# Side-chain changes in an antibody Fv modelled against a bacterial stress protein

The target is a bacterial stress protein.

Target sequence: MFRHIVLLAWTADATAEQKADAAAQLAKLPGAIPEIRHYEIGVDAGVNEGNHDLAVVADFDDVDGYLVYRDHPAHLAVITDYLKPILATRAAVQHQL

Starting Fv, with VH and VL each numbered sequentially: VH: EVQLVESGGGLVQPGGSLKLSCAASGFTFSDYFMNWVRQAPGKGLEWVARILIDFFSYDTYYADSVKDRFTISRDDSKNTAYLQMNNLKTEDTAVYYCARQALDEPYGLDYWGQGTLVTVSS VL: QTVVTQEPSLTVSPGGTVTLTCGSSTGAITYLNYVNWVQQKPGQAPRGLIGSTSNRFSGTPARFSGSLLGGKAALTLSGVQPEDEAEYYCLLLVSFSVVFGGGTKLTVL

A model of the two together, with the target as the first chain:
């Protein structure tokens, strides 16, 4: 199993509706992309200053499954329409399970 | 109308350097992965490099034959992709195309430029 | 490393039907390989025809169809026109790389 973890931070002018829409659209991706084996989205709990705003954890059979997800039209549409307009920073790590 | 226009090709000696440009118009350039593909005279197509978008930190990928000698880059404010080619060899002689990666088809190269010729010769 | 194999040349009469194939040295091609087809007419730049095995790009005539056939990808031209004379390349993702086939030269006689 191959795990992809991404942290997203929103711009200061992002509205609550924009943030909610971004999370909701990401949540639809497992239904469109069969290579996703496990998919988890978490809104930051607000405990520590400096945290990112949203976490996405996605699991695949292998790195090739991750590459299909990364380049998938459904994923790119979410990025273009819902993430890029409000994104301040992105950080990612991938590891084997 | 989607257009891609390559420039910067020419004659160079082995060991030399060139920088190619691909000027894009007719679409939102910053949304698309960009690729370079080359074609040696009388030969088939060979993929050279790919650059992702800002969301993916402009990550880059290269064919083994050019790795560590070529660098793909982009400037989204100028709607332009680049290929810096260093330590050129005679086997790098080819027409170099830039190609846009389709948003609706993984790894699809839907629009291509007309190409720019690079000749590496003593 | 991965070799993608195509017929070097094929000939078809106008109005005829021809099928071009694309095979991989690493195993059977499936729809999860996201095979693409590219057309290059003599003296011209390439253009994309088909992505994801069977999906026509904008501007691709309906006489072009993509499919899987016997562990290979296939491009079928039905009702071939003289302007279809071209070289046709398949491509697929291999790890982080894109690999083109050697190309098929289609002659329309």
């Amino acid at each position: 199993m191959f795990r992809h973890i991404v942290l997203l931070a929103w711009t200061a002018d992002a509205t609550a509706e924009q943030k909610a829409d971004a999370a909701a659209q990401l949540a639809k991706l497992p239904g469109a992309i069969p290579e996703i084996r496990h998919y988890e989205i978490g809104v930051d709990a607000g405990v520590n200053e400096g945290n990112h705003d949203l976490a996405v954890v996605a699991d695949f059979d292998d790195v090739d499954g991750y590459l299909v997800y990364r380049d998938h039209p459904a994923h790119l549409a979410v990025i273009t329409d819902y993430l890029k307009p409000i994104l301040a920073t992105r950080a990612a790590v991938q590891h084997q399970l | 109308e989607v257009q891609l226009v390559e420039s910067g090709g020419g004659l160079v000696q082995p060991g030399g350097s060139l920088k190619l440009s691909c000027a894009a118009s007719g679409f939102t350039f910053s949304d698309y992965f960009m690729n370079w593909v080359r074609q040696a005279p009388g030969k088939g197509l060979e993929w050279v490099a790919r650059i992702l978008i800002d969301f993916f930190s402009y990550d880059t990928y290269y064919a083994d034959s050019v790795k560590d000698r070529f660098t793909i880059s982009r400037d989204d404010s100028k709607n332009t992709a680049y290929l810096q080619m260093n330590n050129l060899k005679t086997e790098d002689t080819a027409v170099y195309y830039c190609a846009r990666q389709a948003l609706d088809e993984p790894y699809g190269l839907d629009y291509w430029g007309q190409g720019t010729l690079v000749t590496v010769s003593s | 490393q991965t070799v993608v194999t195509q017929e070097p040349s094929l000939t078809v009469s106008p109005g005829g039907t021809v099928t071009l194939t694309c095979g991989s040295s690493t195993g059977a091609i499936t729809y999860l390989n996201y095979v693409n087809w590219v057309q290059q007419k003599p003296g011209q730049a390439p253009r994309g025809l088909i992505g994801s095995t069977s999906n026509r790009f904008s501007g691709t005539p309906a006489r072009f169809s993509g499919s899987l056939l016997g562990g290979k990808a296939a491009l079928t031209l039905s009702g071939v026109q003289p302007e279809d004379e071209a070289e046709y390349y398949c491509l697929l993702l291999v790890s982080f790389s894109v690999v083109f086939g050697g190309g098929t030269k289609l002659t329309v006689l």

All structures and binding outcomes described here are computed predictions, and none has been measured.

## 1. VH p.Phe56Trp

This change enlarges an aromatic side chain in CDR-H2. VH Phe56 has no assignable contacts, because the starting design cannot be placed reliably on the target. The variant ranks worse than the start, which remains the best design so far. Its placement is also uncertain, so no particular clash can be blamed on the larger indole ring.

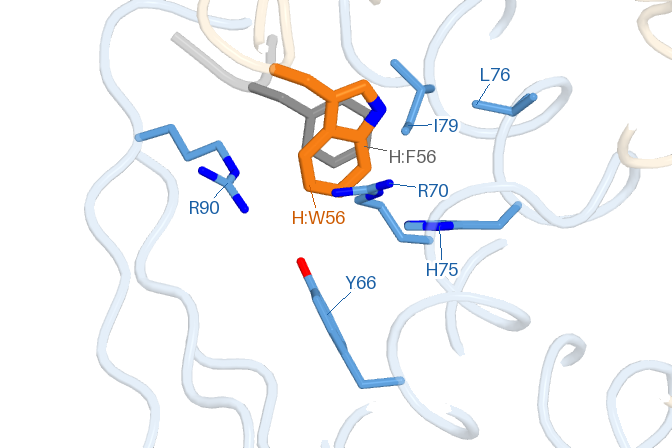
VH p.Phe56Trp, with the old side chain in gray, the new one in orange, and target residues including Arg70, His75, Leu76 and Ile79 in blue. Here and below, any dashes link polar atoms that lie close in one sampled model; some don't hold up in repeat predictions, and the text doesn't count them.

## 2. VH p.Asp31Tyr, p.Phe33Met, p.Pro106Leu and p.Tyr107Arg

CDR-H1 trades an acid for a phenol and a ring for a flexible thioether, while CDR-H3 loses a proline and gains a positive charge. The partners of the old residues are unknown. Predicted affinity is lower than for the start. No dependable binding mode emerges, and the four effects cannot be separated.

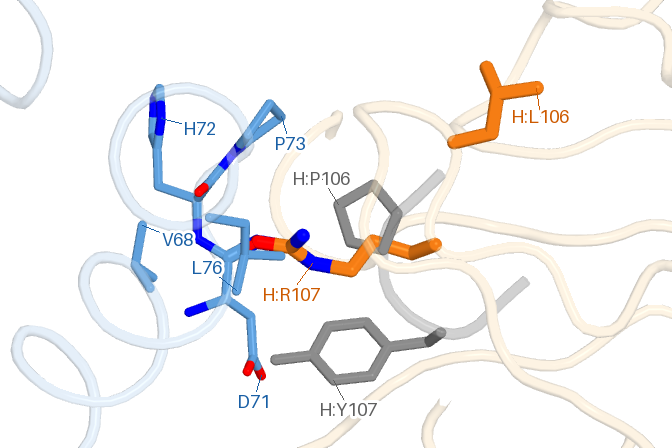
VH p.Tyr107Arg and p.Pro106Leu with target Val68, Asp71, His72, Pro73 and Leu76, the old binder overlaid on the new pose.

## 3. VH p.Phe55Arg, p.Phe56Ser and p.Pro106Ala; VL p.Ser95Arg

Adjacent CDR-H2 phenylalanines become polar, the CDR-H3 proline becomes alanine, and CDR-L3 gains an arginine, all at positions without defined contacts. The combination is predicted to diminish binding relative to the start. Losing hydrophobic surface from CDR-H2 may contribute, but the modelled complex is too uncertain to show this.

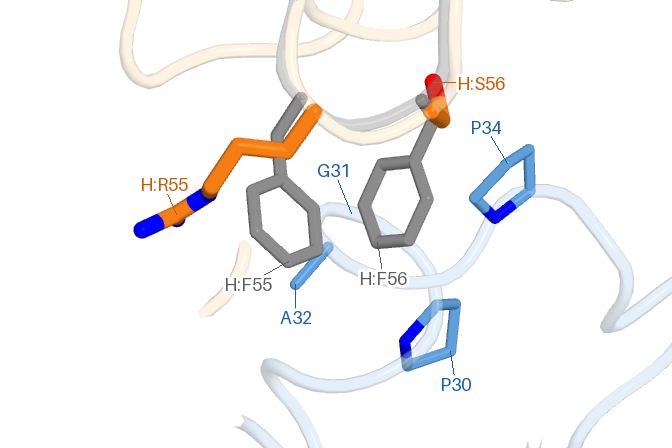
VH p.Phe55Arg and p.Phe56Ser with target Pro30, Gly31, Ala32 and Pro34, the old binder overlaid on the new pose.

## 4. VH p.Phe29Val and p.Pro106Glu; VL p.Tyr34Leu and p.Leu93Ile

Aliphatic side chains replace rings in CDR-H1 and CDR-L1, an acid enters CDR-H3, and a CDR-L3 leucine becomes its β-branched isomer. What the original residues touch is unresolved. This design ranks worse than the start and has no reliable orientation either. Phenylalanine at VH 29 commonly supports the CDR-H1 fold, so a less well organized loop is one possible cause.

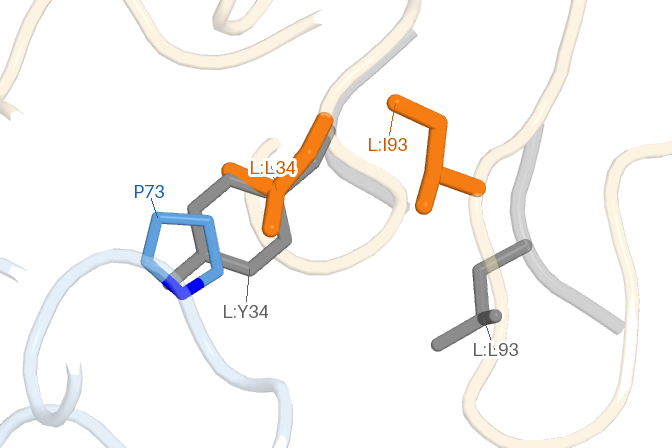
VL p.Tyr34Leu and p.Leu93Ile with target Pro73, the old binder overlaid on the new pose.

## 5. VH p.Phe33Arg, p.Arg50Glu, p.Glu105Trp and p.Tyr107His

CDR-H1 gains a positive charge, a CDR-H2 charge is reversed, and CDR-H3 exchanges an acid for tryptophan and a tyrosine for histidine. None of the replaced residues has an established partner. Compared with the start, predicted affinity is lower. There are no trustworthy contacts to explain the result.

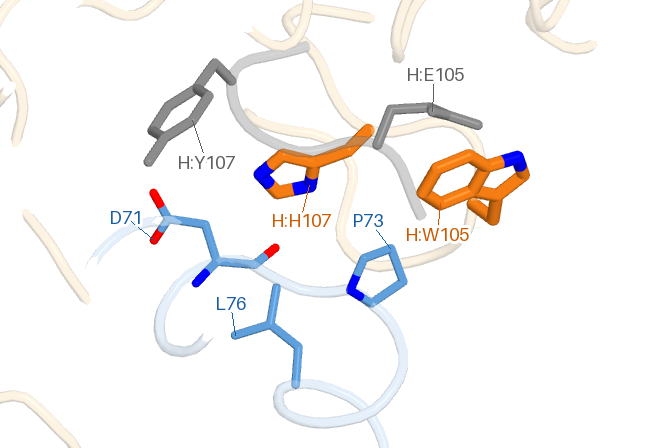
VH p.Tyr107His and p.Glu105Trp with target Asp71, Pro73 and Leu76, the old binder overlaid on the new pose.

## 6. VH p.Leu52Met and p.Phe56Met

Two hydrophobic CDR-H2 residues, neither with known contacts, become methionine. The pair ranks worse than the start. Methionine is more flexible than leucine or phenylalanine and may cost more to hold in place, although without a settled pose this is conjecture.

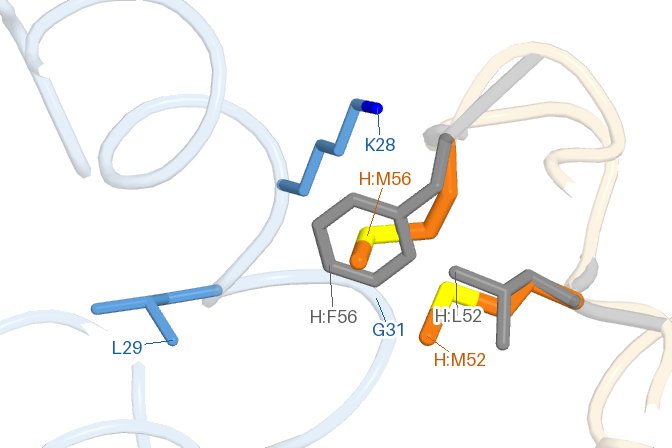
VH p.Phe56Met and p.Leu52Met with target Lys28, Leu29 and Gly31, the old binder overlaid on the new pose.

## 7. VL p.Tyr34Leu

The CDR-L1 change from design 4 appears alone, removing the ring and hydroxyl of a tyrosine whose partners are undefined. It is predicted to diminish binding relative to the start. Tyrosine thus seems to suit this position better than leucine, but the uncertain placement leaves open which part of it matters.

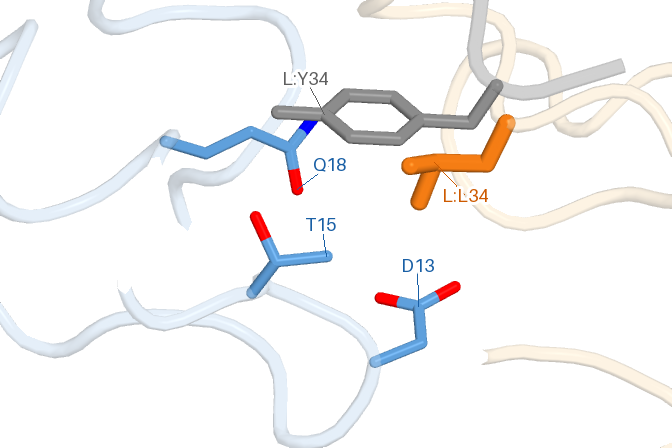
VL p.Tyr34Leu with target Asp13, Thr15 and Gln18, the old binder overlaid on the new pose.

## 8. VH p.Leu103Tyr, p.Pro106Ile and p.Tyr107Lys; VL p.Ser95Val

CDR-H3 gains a ring at one position, trades a ring for a positive charge at another and loses its proline, while a CDR-L3 serine turns hydrophobic. No contacts can be assigned to the old residues. The design ranks worse than the start, again with no clear binding mode. Every replacement of VH Pro106 has come with other changes, so the proline's own contribution is unknown.

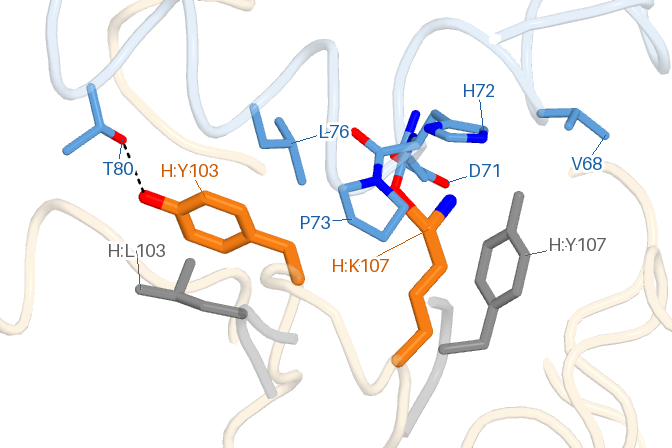
VH p.Tyr107Lys and p.Leu103Tyr with target residues including Asp71, Pro73, Leu76 and Thr80, the old binder overlaid on the new pose.

## 9. VH p.Phe55Trp

A CDR-H2 phenylalanine with undetermined contacts becomes the bulkier tryptophan. Predicted affinity is lower than for the start. The complex is too poorly defined to supply a reason, though, as at VH 56, extra aromatic surface alone does not appear to help.

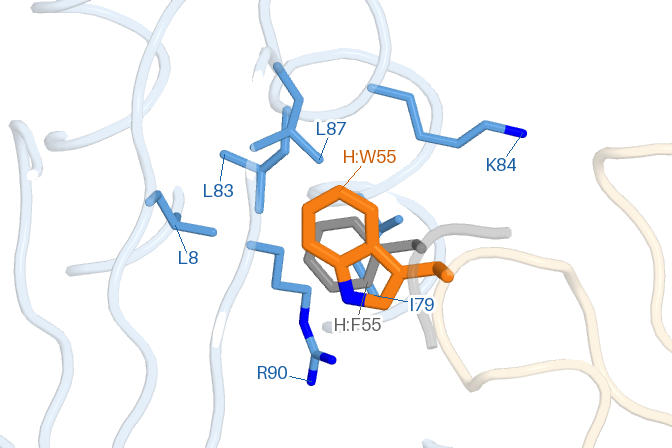
VH p.Phe55Trp with target Leu8, Ile79, Leu83, Lys84, Leu87 and Arg90.

## 10. VH p.Ser30Tyr, p.Phe33Gly, p.Phe56Trp and p.Leu103Met

CDR-H1 gains one ring and loses another, CDR-H2 takes the tryptophan of design 1, and a CDR-H3 leucine becomes methionine. The original side chains have no identifiable partners. Together the changes rank worse than the start, which is still the best design so far. The pose remains ambiguous and offers no explanation.

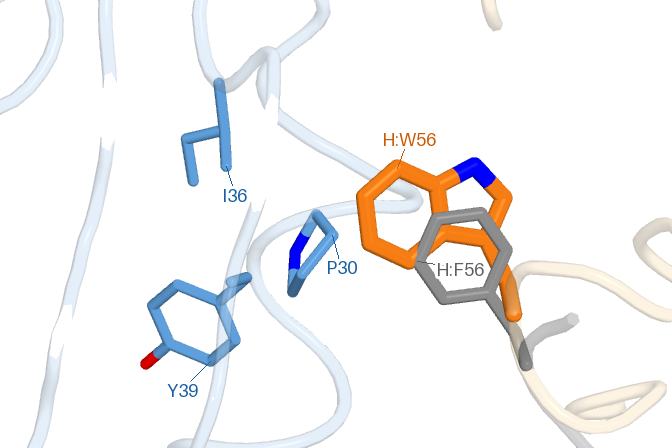
VH p.Phe56Trp with target Pro30, Ile36 and Tyr39, the old binder overlaid on the new pose.

## 11. VH p.Phe33Tyr; VL p.Phe96Leu

A CDR-H1 phenylalanine gains a hydroxyl, and a CDR-L3 phenylalanine becomes the smaller leucine. Neither has defined contacts beforehand. The design ranks far better than the start and becomes the best design so far, with both changes carried forward.

The Fv now has a well-defined position on the target. VH Tyr33 lies against target Asp71 and forms a hydrogen bond with it, which a phenylalanine side chain cannot do. VL Leu96 makes hydrophobic contact with target Leu67 in the same helical stretch. A directional bond combined with a compact nonpolar contact plausibly fixes the orientation, but neither change is tested alone, so the credit cannot be divided.

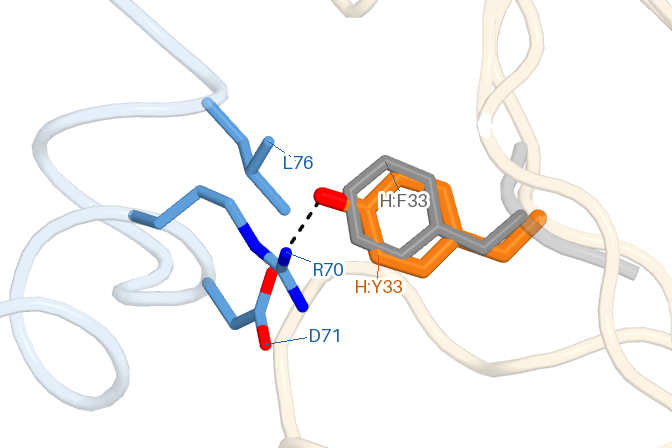
VH p.Phe33Tyr with target Arg70, Asp71 and Leu76.

## 12. VH p.Tyr107Phe

This change removes the hydroxyl from a CDR-H3 tyrosine that rests against target Asp71 and hydrogen-bonds to it. Predicted affinity is far lower than for design 11, which is retained.

VH Phe107 still touches Asp71, but the hydrogen bond is gone, as is the one between VH Ser30 and target Lys84. New contacts do not compensate: VH Tyr61 meets target Arg70, VH Leu103 meets target Leu76, and VL Tyr34 hydrogen-bonds to target Glu35. The likely cost in this setting is a nonpolar ring left against a carboxylate that has lost a bonding partner.

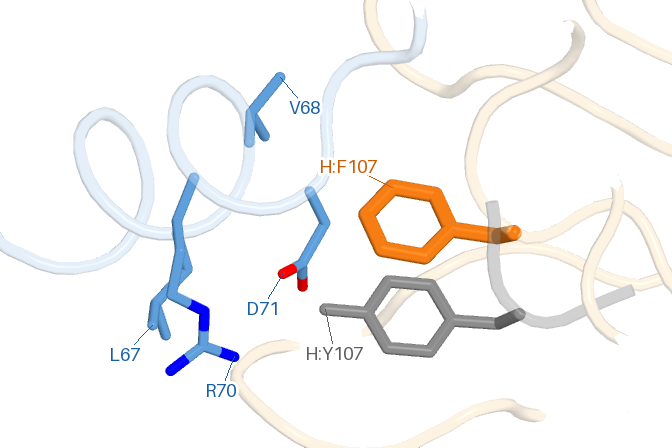
VH p.Tyr107Phe with target Leu67, Val68, Arg70 and Asp71.

## 13. VH p.Ser30Asp and p.Tyr107Phe; VL p.Val94Tyr and p.Ser95Pro

The same CDR-H3 change comes with one in CDR-H1 and two in CDR-L3. In design 11, VH Ser30 hydrogen-bonds to target Lys84, VH Tyr107 touches and bonds to target Asp71, and neither VL residue has a persistent target contact. The combination is predicted to boost binding, and all four changes pass into the best design so far.

VH Asp30 engages Lys84 through a backbone hydrogen bond, and VH Phe107 now lies against target Leu76. VL Pro95 contacts target Leu67 and forms a backbone hydrogen bond with target Arg70, while VL Tyr94 finds no steady partner. Elsewhere, VH Leu103 reaches target Leu76 and VL Leu32 reaches target Val68. On the debit side, VH Tyr33 loses its packing against Asp71, VH Pro106 leaves target Pro73, and VH Arg50 comes close to the like-charged Arg70.

Phenylalanine may be acceptable here because it faces a leucine, whereas in design 12 it faces an acid. Proline may also stiffen CDR-L3 in a useful shape. Both are inferences, and the gain belongs to the set as a whole.

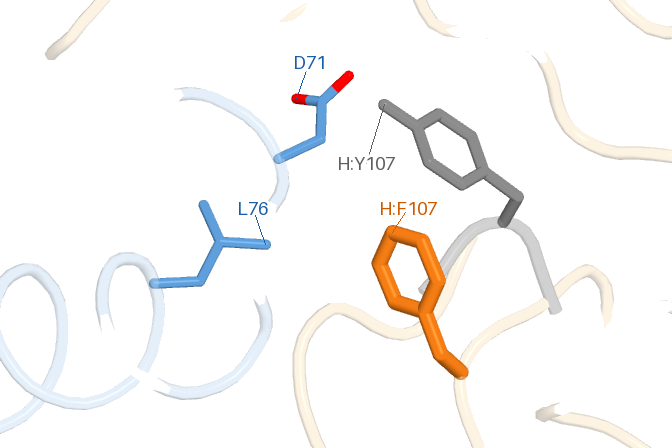
VH p.Tyr107Phe with target Asp71 and Leu76, the old binder overlaid on the new pose.

## 14. VL p.Leu96Glu

An acid replaces the CDR-L3 leucine that touches target Leu67. Predicted affinity is essentially unchanged, and design 13 remains the best design so far.

VL Glu96 keeps the Leu67 contact, although VH Phe107 loses its contact with target Leu76. Glutamate's methylene groups may provide similar packing while its charge stays exposed to solvent, suggesting that this position need not be strictly hydrophobic.

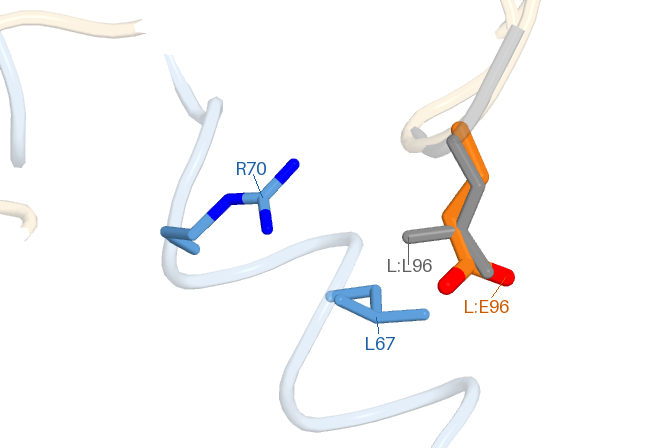
VL p.Leu96Glu with target Leu67 and Arg70.

## 15. VH p.Tyr32Ser

A small polar residue replaces a CDR-H1 tyrosine that makes no lasting contact with the target. The design ranks better than design 13, and the change is kept.

VH Ser32 has no lasting target contact either, so the contacts do not explain the gain. An indirect effect is possible, since the residue sits between VH Asp31 and Tyr33 and a smaller side chain could let the loop settle more easily.

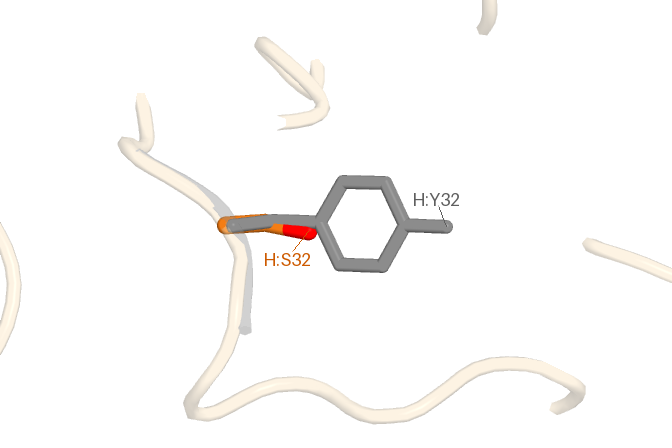
VH p.Tyr32Ser, with no target residue near enough to be drawn.

## 16. VH p.Phe55Ile

A β-branched aliphatic side chain replaces a CDR-H2 ring. VH Phe55 nestles among target Ile79, Leu83, Leu87 and Arg90, and forms a backbone hydrogen bond with Arg90. The change is predicted to diminish binding relative to design 15 and is not kept.

VH Ile55 preserves the hydrogen bond and most of the packing but no longer reaches Leu83. A salt bridge gained between VH Asp30 and target Lys84 does not make up the difference. Isoleucine probably fills this hydrophobic patch less completely. Tryptophan also ranks worse here, albeit in the uncertain starting background, so fit seems to matter more than bulk.

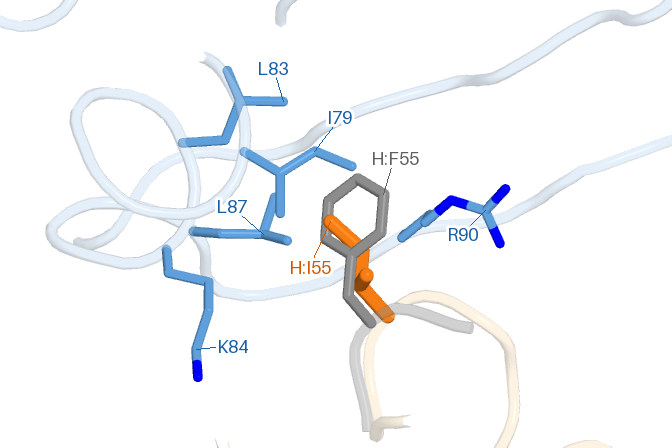
VH p.Phe55Ile with target Ile79, Leu83, Lys84, Leu87 and Arg90.

## The best design and what the predictions favor

Design 15 is the best overall, ranking far better than the start and having a confidently modelled interface. It carries VH p.Ser30Asp, p.Tyr32Ser, p.Phe33Tyr and p.Tyr107Phe, with VL p.Val94Tyr, p.Ser95Pro and p.Phe96Leu.

Final sequence: VH: EVQLVESGGGLVQPGGSLKLSCAASGFTFDDSYMNWVRQAPGKGLEWVARILIDFFSYDTYYADSVKDRFTISRDDSKNTAYLQMNNLKTEDTAVYYCARQALDEPFGLDYWGQGTLVTVSS VL: QTVVTQEPSLTVSPGGTVTLTCGSSTGAITYLNYVNWVQQKPGQAPRGLIGSTSNRFSGTPARFSGSLLGGKAALTLSGVQPEDEAEYYCLLLYPLSVVFGGGTKLTVL

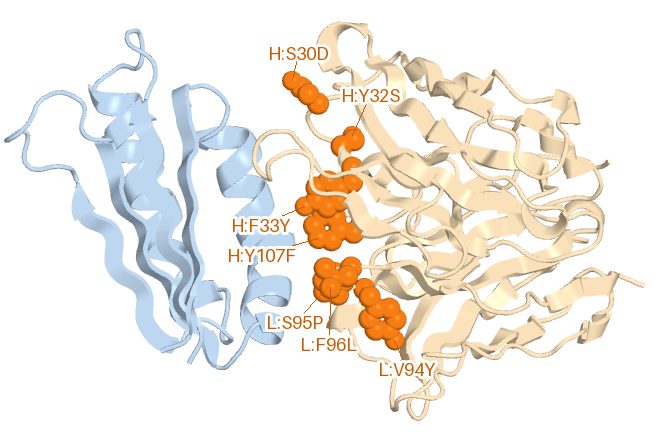
The whole final complex, with the target in pale blue, the binder in pale orange and side chains that differ from the start as orange spheres.

The predictions favor a binder that covers the largely helical target surface from Leu67 to Arg90 with well-fitted nonpolar side chains. In CDR-H2, phenylalanine is preferred over the alternatives tried at VH 55, against target Ile79, Leu83, Leu87 and Arg90, and at VH 56, against target Arg70, His75, Leu76 and Ile79. The evidence at VH 56 comes only from designs with uncertain poses. VH Leu103, Glu105 and Phe107 and VL Tyr34 together cover target Pro73 and Leu76, while VL Leu32, Pro95 and Leu96 cover target Leu67 and Val68. VL 96 accepts glutamate about as well as leucine.

The target's charged residues are met by polar partners. VH Tyr33 hydrogen-bonds to target Asp71, VH Tyr61 and VL Pro95 to target Arg70, and VH Asp30 to target Lys84, which also forms a salt bridge with VH Asp31. At VH 107, the predictions favor tyrosine where the ring faces Asp71 and accept phenylalanine in the combination that places it on Leu76. Serine is favored over tyrosine at VH 32 despite making no steady contact.

The predictions argue against tryptophan at VH 55 or 56, isoleucine at VH 55, leucine at VL 34, and removing the VH 107 hydroxyl while that ring stays against target Asp71.